Interviewer: The site's most distinctive residue is the serine of an Asp-Ser-Leu motif, where acyl carrier proteins typically carry their phosphopantetheine arm. Our target is an acyl carrier protein from a candidate division NC10 bacterium.

Its sequence is: MQAMKEQYSPMADGGTSYETILKDIFARLEPHAKSGRELSESTDLNRDLNLDSLAVMELMFELEDRFNISVPMNLLPEVSTIGDLAKLVQRIEARRR

The starting 69-residue minibinder is: SPAVEAVRRRVENTEGMSPKEAIRELYAAMYELYKIQASGAADTPEGEQEVEELMELIDILIERLAAMN

Predicted complex (target, then binder):
Amino acid sequence: MQAMKEQYSPMADGGTSYETILKDIFARLEPHAKSGRELSESTDLNRDLNLDSLAVMELMFELEDRFNISVPMNLLPEVSTIGDLAKLVQRIEARRR
Amino acid sequence: SPAVEAVRRRVENTEGMSPKEAIRELYAAMYELYKIQASGAADTPEGEQEVEELMELIDILIERLAAMN
Repeated sequence: MQAMKEQYSPMADGGTSYETILKDIFARLEPHAKSGRELSESTDLNRDLNLDSLAVMELMFELEDRFNISVPMNLLPEVSTIGDLAKLVQRIEARRR
Repeated sequence: SPAVEAVRRRVENTEGMSPKEAIRELYAAMYELYKIQASGAADTPEGEQEVEELMELIDILIERLAAMN
């Protein structure tokens, strides 16, 4: 099993950069942003955006389709922020082979 | 909890739930279950009740999916 360290890098081999994934997530979550507030990688999916479990799963299905991955559900509870989600997506995509 | 109650209401109030909707609710219920397990809350009386309720909802959704095929 290849462990990927948390990193800020546009040049991850065999995968999509963290920044690209982050921007994709920002675009999908913009409708949920409260008026006058910018999304950031520290934005909490539940606390800041009021996404319930159905909304989170809908987002996950969109990301799985966009990046051609399958996200293990047992990893989702450790995801709190947009940044956490982007790192998870990047890690799984990089190991897809 | 409000999250588990929301899942229950959607499952109970959905006449003619499509296969796509049923699958999404199944994953939402499983996500709530995983959160309770990851937090350790399943060892409390409140958490045990939520786990039981979620398992009932998951059973309902699985039966609906089976009936749709």

How do they meet?

Designer: Mainly through the binder's second helix, which lies across that serine, Ser53, and the target's hydrophobic Leu54, Met57, Phe61 and Met73, with acidic residues nearby. The structures and binding effects, however plausible, are predictions rather than measurements.

Interviewer: What is the net effect of changing the binder's tyrosine 27 to isoleucine and alanine 28 to tyrosine?

Designer: A predicted loss in binding. Originally, Tyr27 rests against the target's Met57, Phe61 and Met73, and Ala28 against Ser53 and Leu54. The mutant has no reliable placement. A large ring may crowd position 28, but either mutation could be responsible.

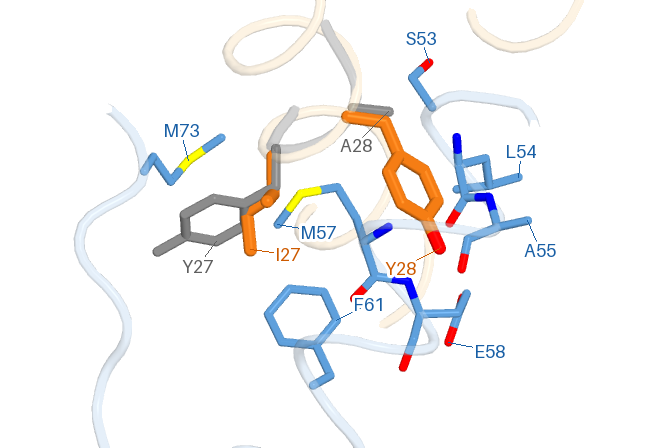
Tyrosine 27 to isoleucine and alanine 28 to tyrosine, overlaid on the earlier pose near Leu54, Met57 and Phe61, with old side chains gray, new ones orange and target residues blue. Dashes in these pictures mark polar contacts in a single prediction; the text follows the consensus of the predictions, so the two can differ.

Interviewer: What's lysine 35 to glutamate likely to do to binding?

Designer: Likely diminish it. Lys35, on the second helix, only grazes the target's Ser53 and Pro77, and the mutant's pose is uncertain. Adding negative charge near an acidic target may be unfavorable.

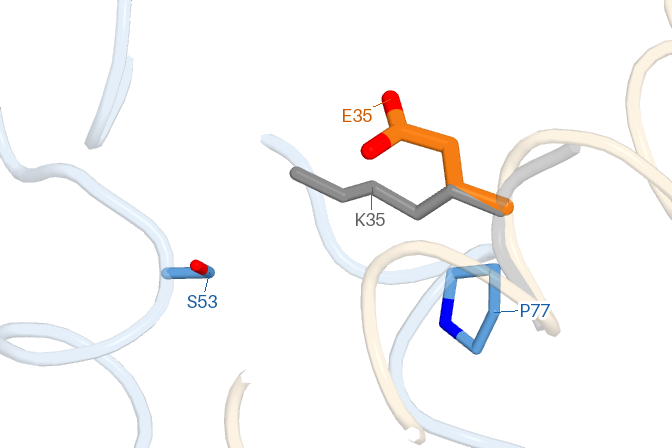
Lysine 35 to glutamate, overlaid on the earlier pose beside the target's Ser53 and Pro77.

Interviewer: Tell me if glutamate 32 to arginine compromises binding.

Designer: Yes, in the prediction. Glu32, also on the second helix, hydrogen-bonds to the target's Ser53. Arginine cannot accept that bond, and no dependable pose emerges. Positive charge evidently doesn't suit every spot.

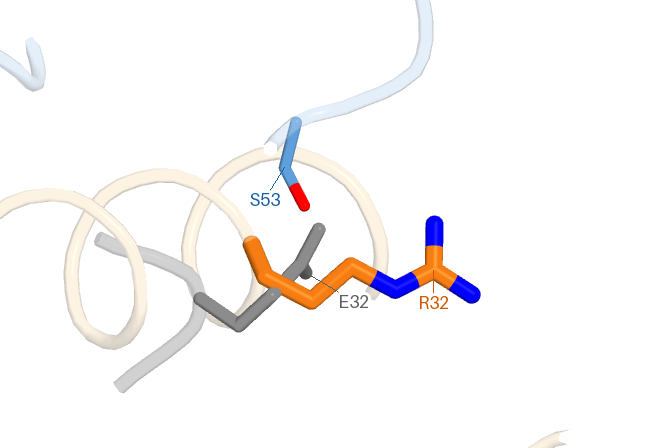
Glutamate 32 to arginine, with the target's Ser53.

Interviewer: Describe how the mutant with arginine 24 to phenylalanine binds.

Designer: More weakly than the starting design, as modelled. Arg24, earlier on that helix, lies against the target's Phe61 and forms a salt bridge with Glu58. Phenylalanine could offer packing but no charge, which may explain why the mutant finds no convincing placement.

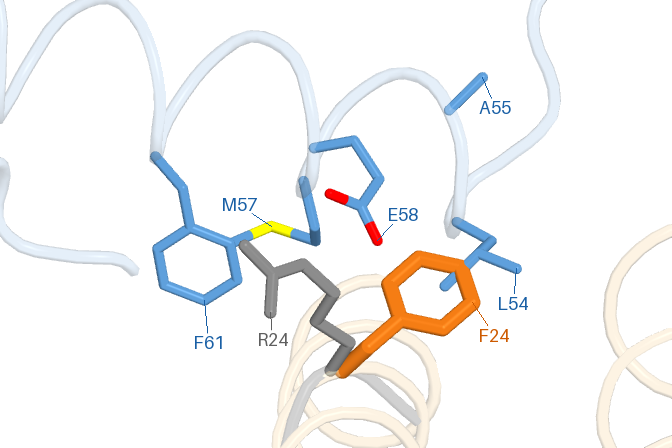
Arginine 24 to phenylalanine, overlaid on the earlier pose near the target's Glu58 and Phe61.

Interviewer: Rank alanine 41 to glutamate plus methionine 55 to lysine against the starting design.

Designer: The starting design is predicted to bind more strongly. Ala41 is in a binder loop and Met55 in its third helix, neither consistently touching the target. The pose becomes uncertain, and the contacts don't explain why.

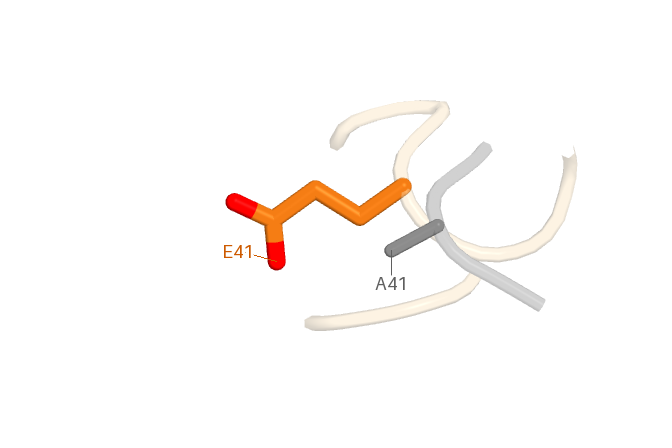
Alanine 41 to glutamate, with no target residue close enough to draw.

Interviewer: What is the net effect of arginine 24 to valine with alanine 38 to methionine?

Designer: A computed loss, with no trustworthy pose. Valine cannot reproduce Arg24's salt bridge, while methionine adds bulk where Ala38 meets the target's Pro77. Either could hurt.

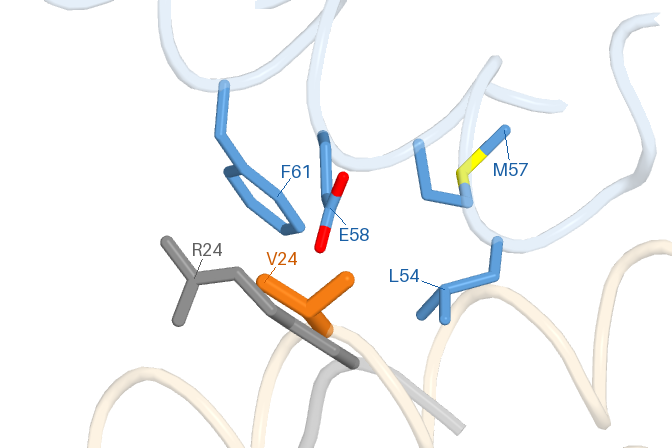
Arginine 24 to valine, near the target's Glu58 and Phe61.

Interviewer: What are arginine 24 to tyrosine and glutamate 32 to leucine likely to do?

Designer: Likely diminish binding. They remove the side chains that bond with the target's Glu58 and Ser53, and the mutant's placement is unresolved. Their effects can't be separated, so the starting design remains the current lead.

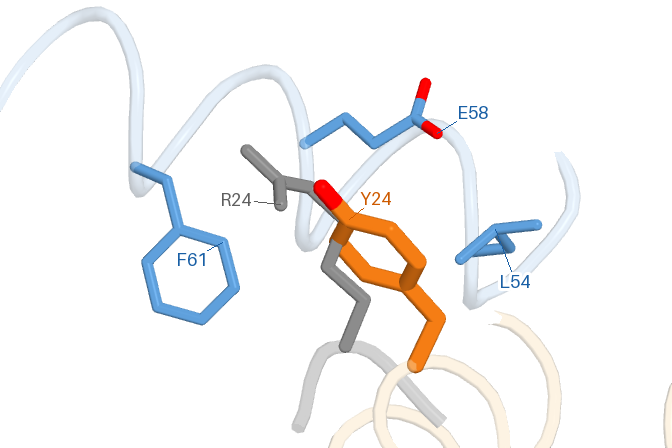
Arginine 24 to tyrosine, near the target's Leu54, Glu58 and Phe61.

Interviewer: Tell me if tyrosine 27 to arginine with alanine 28 to valine compromises binding.

Designer: It doesn't; predicted binding is far stronger. Arg27 keeps the tyrosine's contacts with the target's Met57, Phe61 and Met73 and adds a salt bridge to Glu64. Val28 retains Ser53 and Leu54 and also reaches Met57. Elsewhere, the binder's Arg24 picks up Leu54, while its Arg10 loses a bridge to Asp52.

Arginine plausibly fits because its hydrocarbon stem covers hydrophobic surface while its tip reaches an acid, and valine may fill spare room. The credit belongs to the pair, and both enter the current lead.

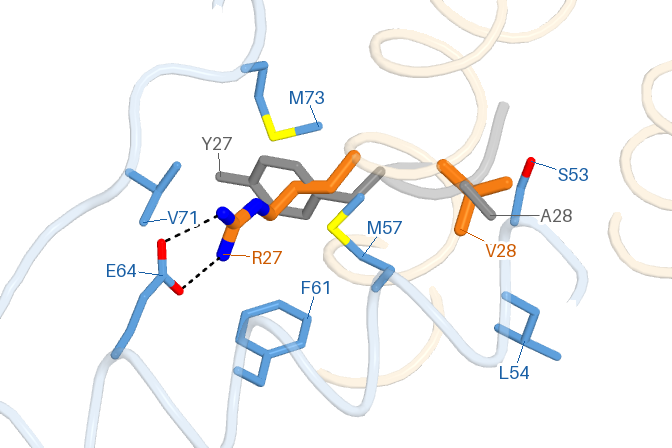
Tyrosine 27 to arginine and alanine 28 to valine, with the target's Leu54, Met57, Phe61, Glu64 and Met73.

Interviewer: Describe how glutamate 25 to methionine compares with the current lead.

Designer: It is expected to bind more weakly. Glu25, on the second helix, just brushes the target's Leu54, and methionine makes no lasting contact. The binder's Arg27 gains a hydrogen bond to the target's Val71 backbone but leaves Met57, while Arg10 and Arg24 both leave Leu54. That lost packing may outweigh the new bond.

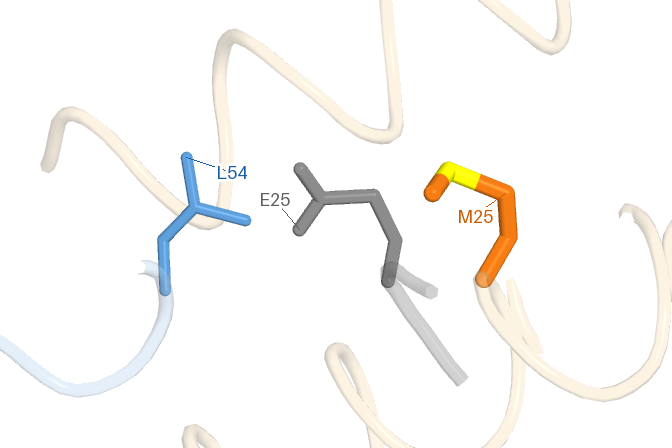
Glutamate 25 to methionine, near the target's Leu54.

Interviewer: Rank glutamate 32 to methionine against the current lead.

Designer: The mutant appears stronger in the prediction. Position 32 trades its hydrogen bond with the target's Ser53 for hydrophobic contact with Leu54, and the binder shifts. Its Arg10 now pairs with Glu58, Lys20 with Asp65, and Arg24 with Glu64. Arg24 gives up Glu58 and Leu54, and Arg27 leaves Met57.

The benefit may come from this whole rearrangement, which lines up basic residues with the target's acids. Met32 is carried forward.

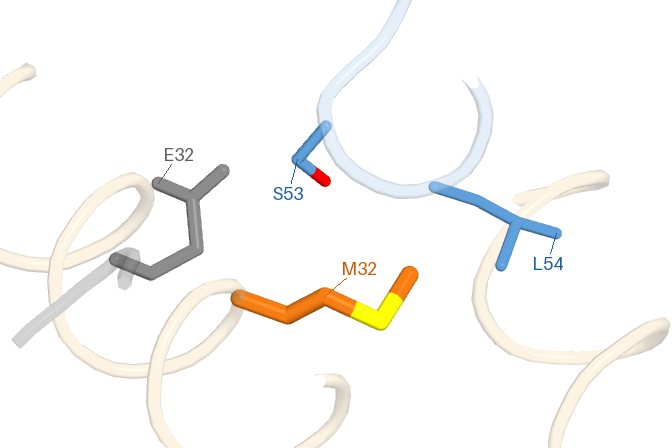
Glutamate 32 to methionine, with the target's Ser53 and Leu54.

Interviewer: What is the net effect of glutamate 52 to alanine in the binder?

Designer: Essentially none is predicted. This third-helix position has no persistent target contact with either side chain, so the current lead stays.

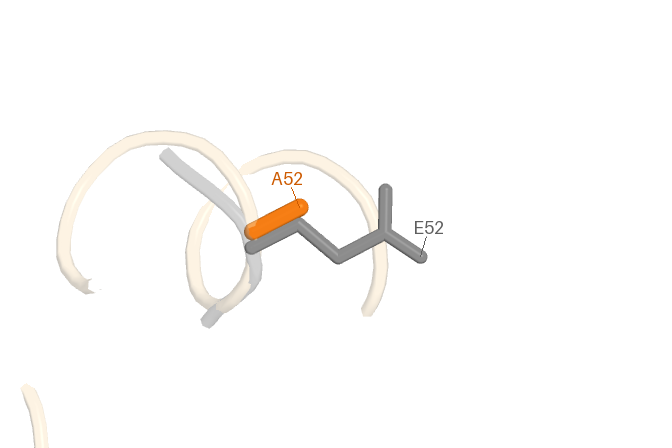
Glutamate 52 to alanine, with no target residue close enough to draw.

Interviewer: What's proline 19 to lysine likely to do to binding?

Designer: Likely nothing much. At the start of the binder's second helix, neither residue engages the target, so the added charge has no steady partner there. The mutation isn't kept.

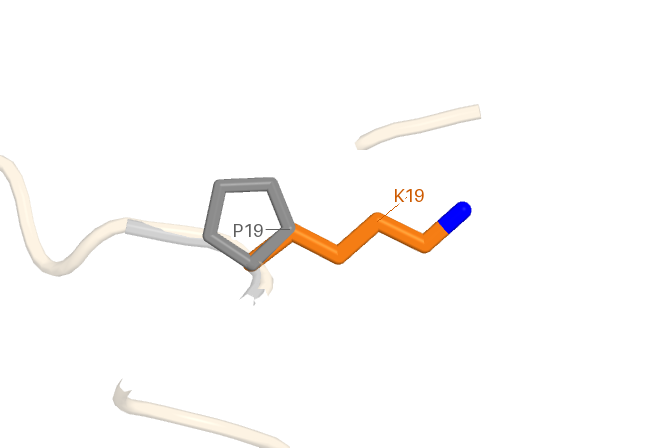
Proline 19 to lysine, with no target residue close enough to draw.

Interviewer: Tell me if alanine 6 to glutamate with tyrosine 34 to phenylalanine compromises binding.

Designer: No, it strengthens modelled binding. On the first helix, Ala6 only skims the target's Leu54, whereas the longer Glu6 settles against it. On the second, Phe34 keeps the tyrosine's contact with Pro77, suggesting the ring suffices without a hydroxyl. Neither mutation is tested alone, and both join the current lead.

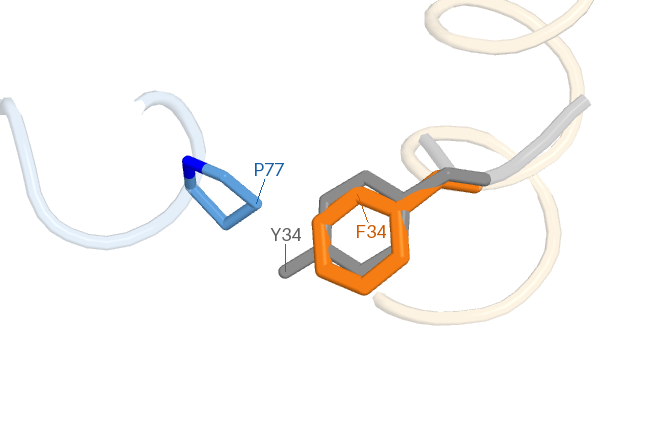
Tyrosine 34 to phenylalanine, beside the target's Pro77.

Interviewer: Describe how the mutant with alanine 3 to phenylalanine and lysine 35 to asparagine binds.

Designer: Far more weakly than the current lead, by prediction. Ala3, on the first helix, lightly touches the target's Asp52 and Leu54; phenylalanine presses against Asp52. Asn35 turns lysine's glancing contact with Ser53 into a hydrogen bond. The new contacts don't explain the drop, though a hydrophobic ring beside an acid, or the lost positive charge, might contribute.

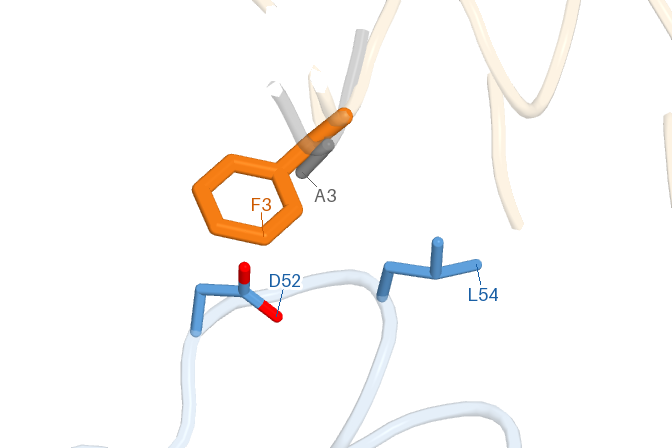
Alanine 3 to phenylalanine, with the target's Asp52 and Leu54.

Interviewer: Rank arginine 27 to tyrosine plus methionine 32 to glutamate against the current lead.

Designer: The current lead is predicted to bind far more strongly. Both mutations restore starting residues. Tyr27 keeps the target's Phe61 and Met73 and regains Met57, but loses the Glu64 bridge and the hydrogen bond that Arg27 now makes to the Val71 backbone. Glu32 returns from Leu54 to its bond with Ser53.

The pose shifts, adding some packing around Ser53, Met73 and Pro77, but the binder's Glu6 leaves Leu54, and its Arg10 and Lys20 lose their salt bridges. Extra packing apparently can't replace that network, even with Val28 retained.

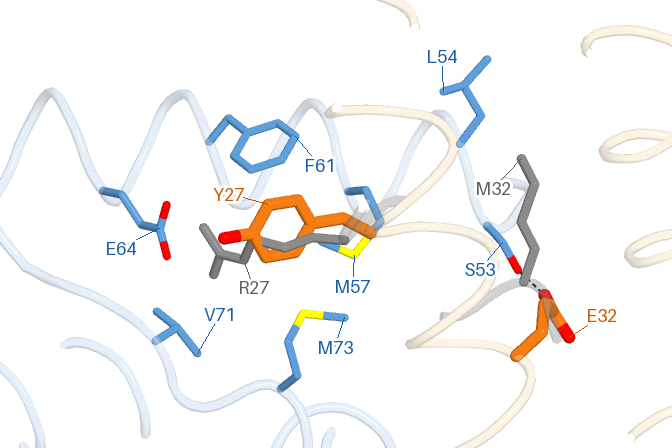
Arginine 27 to tyrosine and methionine 32 to glutamate, with the target's Ser53, Leu54, Phe61, Glu64 and Val71.

Interviewer: What is the net effect of the binder's valine 51 to isoleucine and arginine 64 to alanine?

Designer: A large predicted loss. Neither third-helix position holds a target contact before or after. Yet the binder's Arg10 and Lys20 lose their bridges and Glu6 leaves the target's Leu54, while Phe34 gains Met73. I infer an indirect effect, perhaps through the packing of the binder's own helices or its charge.

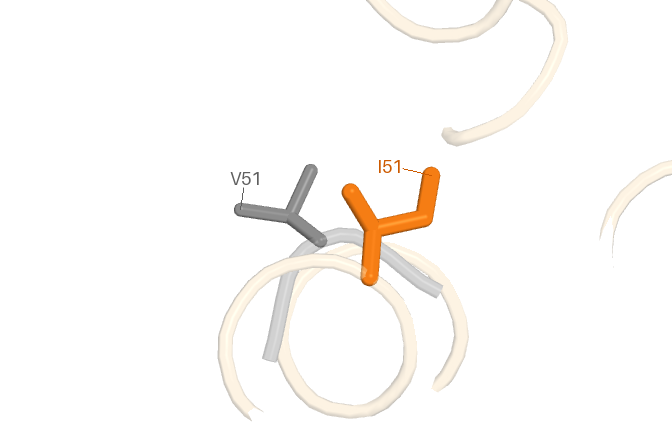
Valine 51 to isoleucine, with the old binder overlaid on the new pose and no target residue close enough to draw.

Interviewer: What's arginine 27 to isoleucine likely to do by itself?

Designer: Likely diminish binding sharply, and the mutant has no credible pose. Isoleucine could suit the target's Phe61 and Met73, but it is shorter and cannot bond with Glu64 or the Val71 backbone.

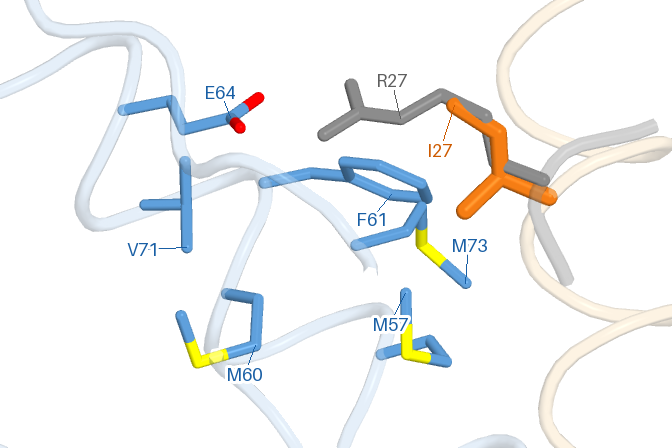
Arginine 27 to isoleucine, near the target's Phe61, Glu64, Val71 and Met73.

Interviewer: Tell me if arginine 27 to tryptophan compromises binding.

Designer: Yes, severely, according to the prediction. Tryptophan lies against the target's Pro72 and Met73 but gives up Phe61, the Glu64 bridge and the Val71 bond. Bulk seems no substitute for arginine's flexible reach and charge.

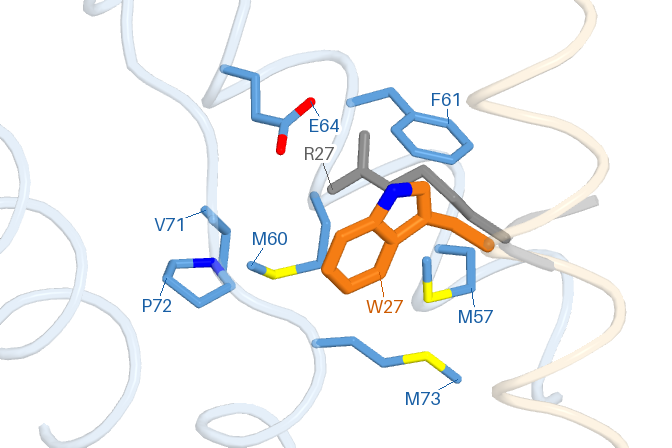
Arginine 27 to tryptophan, near the target's Phe61, Glu64, Pro72 and Met73.

Interviewer: Which design comes out best overall?

Designer: The one carrying Glu6, Arg27, Val28, Met32 and Phe34. It is predicted to bind far better than the start, with a confidently modelled interface.

Its sequence is: SPAVEEVRRRVENTEGMSPKEAIRELRVAMYMLFKIQASGAADTPEGEQEVEELMELIDILIERLAAMN

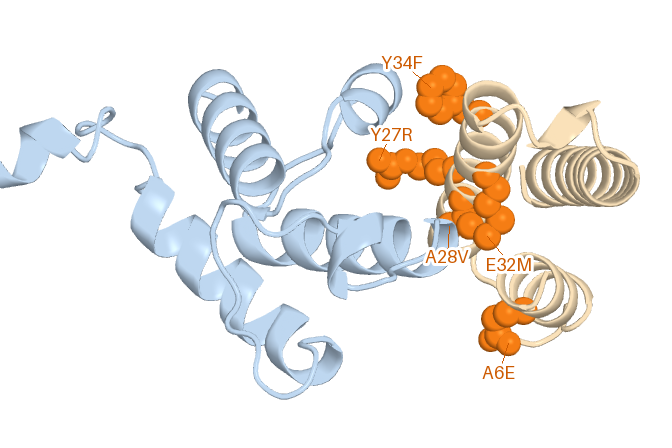
The final complex, with the target pale blue, the binder pale orange and the side chains that differ from the start as orange spheres.

Interviewer: So what does this target want from a binder?

Designer: The predictions favor a helix with a hydrophobic face bordered by basic residues. Arginine at binder position 27 has the clearest support, covering the target's Phe61 and Met73 while bonding to Glu64 and the Val71 backbone. Arg24 lies on Phe61 and pairs with Glu64 and Asp65, while Lys20 meets Asp65 and Arg10 meets Glu58.

For packing, they favor compact Val28 against the target's Leu54, Met57 and Phe61, flexible Met32 and the stem of Glu6 against Leu54, and a ring at 34 against Pro77. The binder's Tyr31 covers Ser53, Val56, Met57 and Leu76, though no mutant tests it.

They disfavor hydrophobic replacements at binder positions 24 and 27, methionine at 25, glutamate at 35, and either glutamate or arginine at 32. A hydrogen bond to the target's Ser53 doesn't seem worth sacrificing the salt bridges for, and even mutations away from the interface can weaken predicted binding.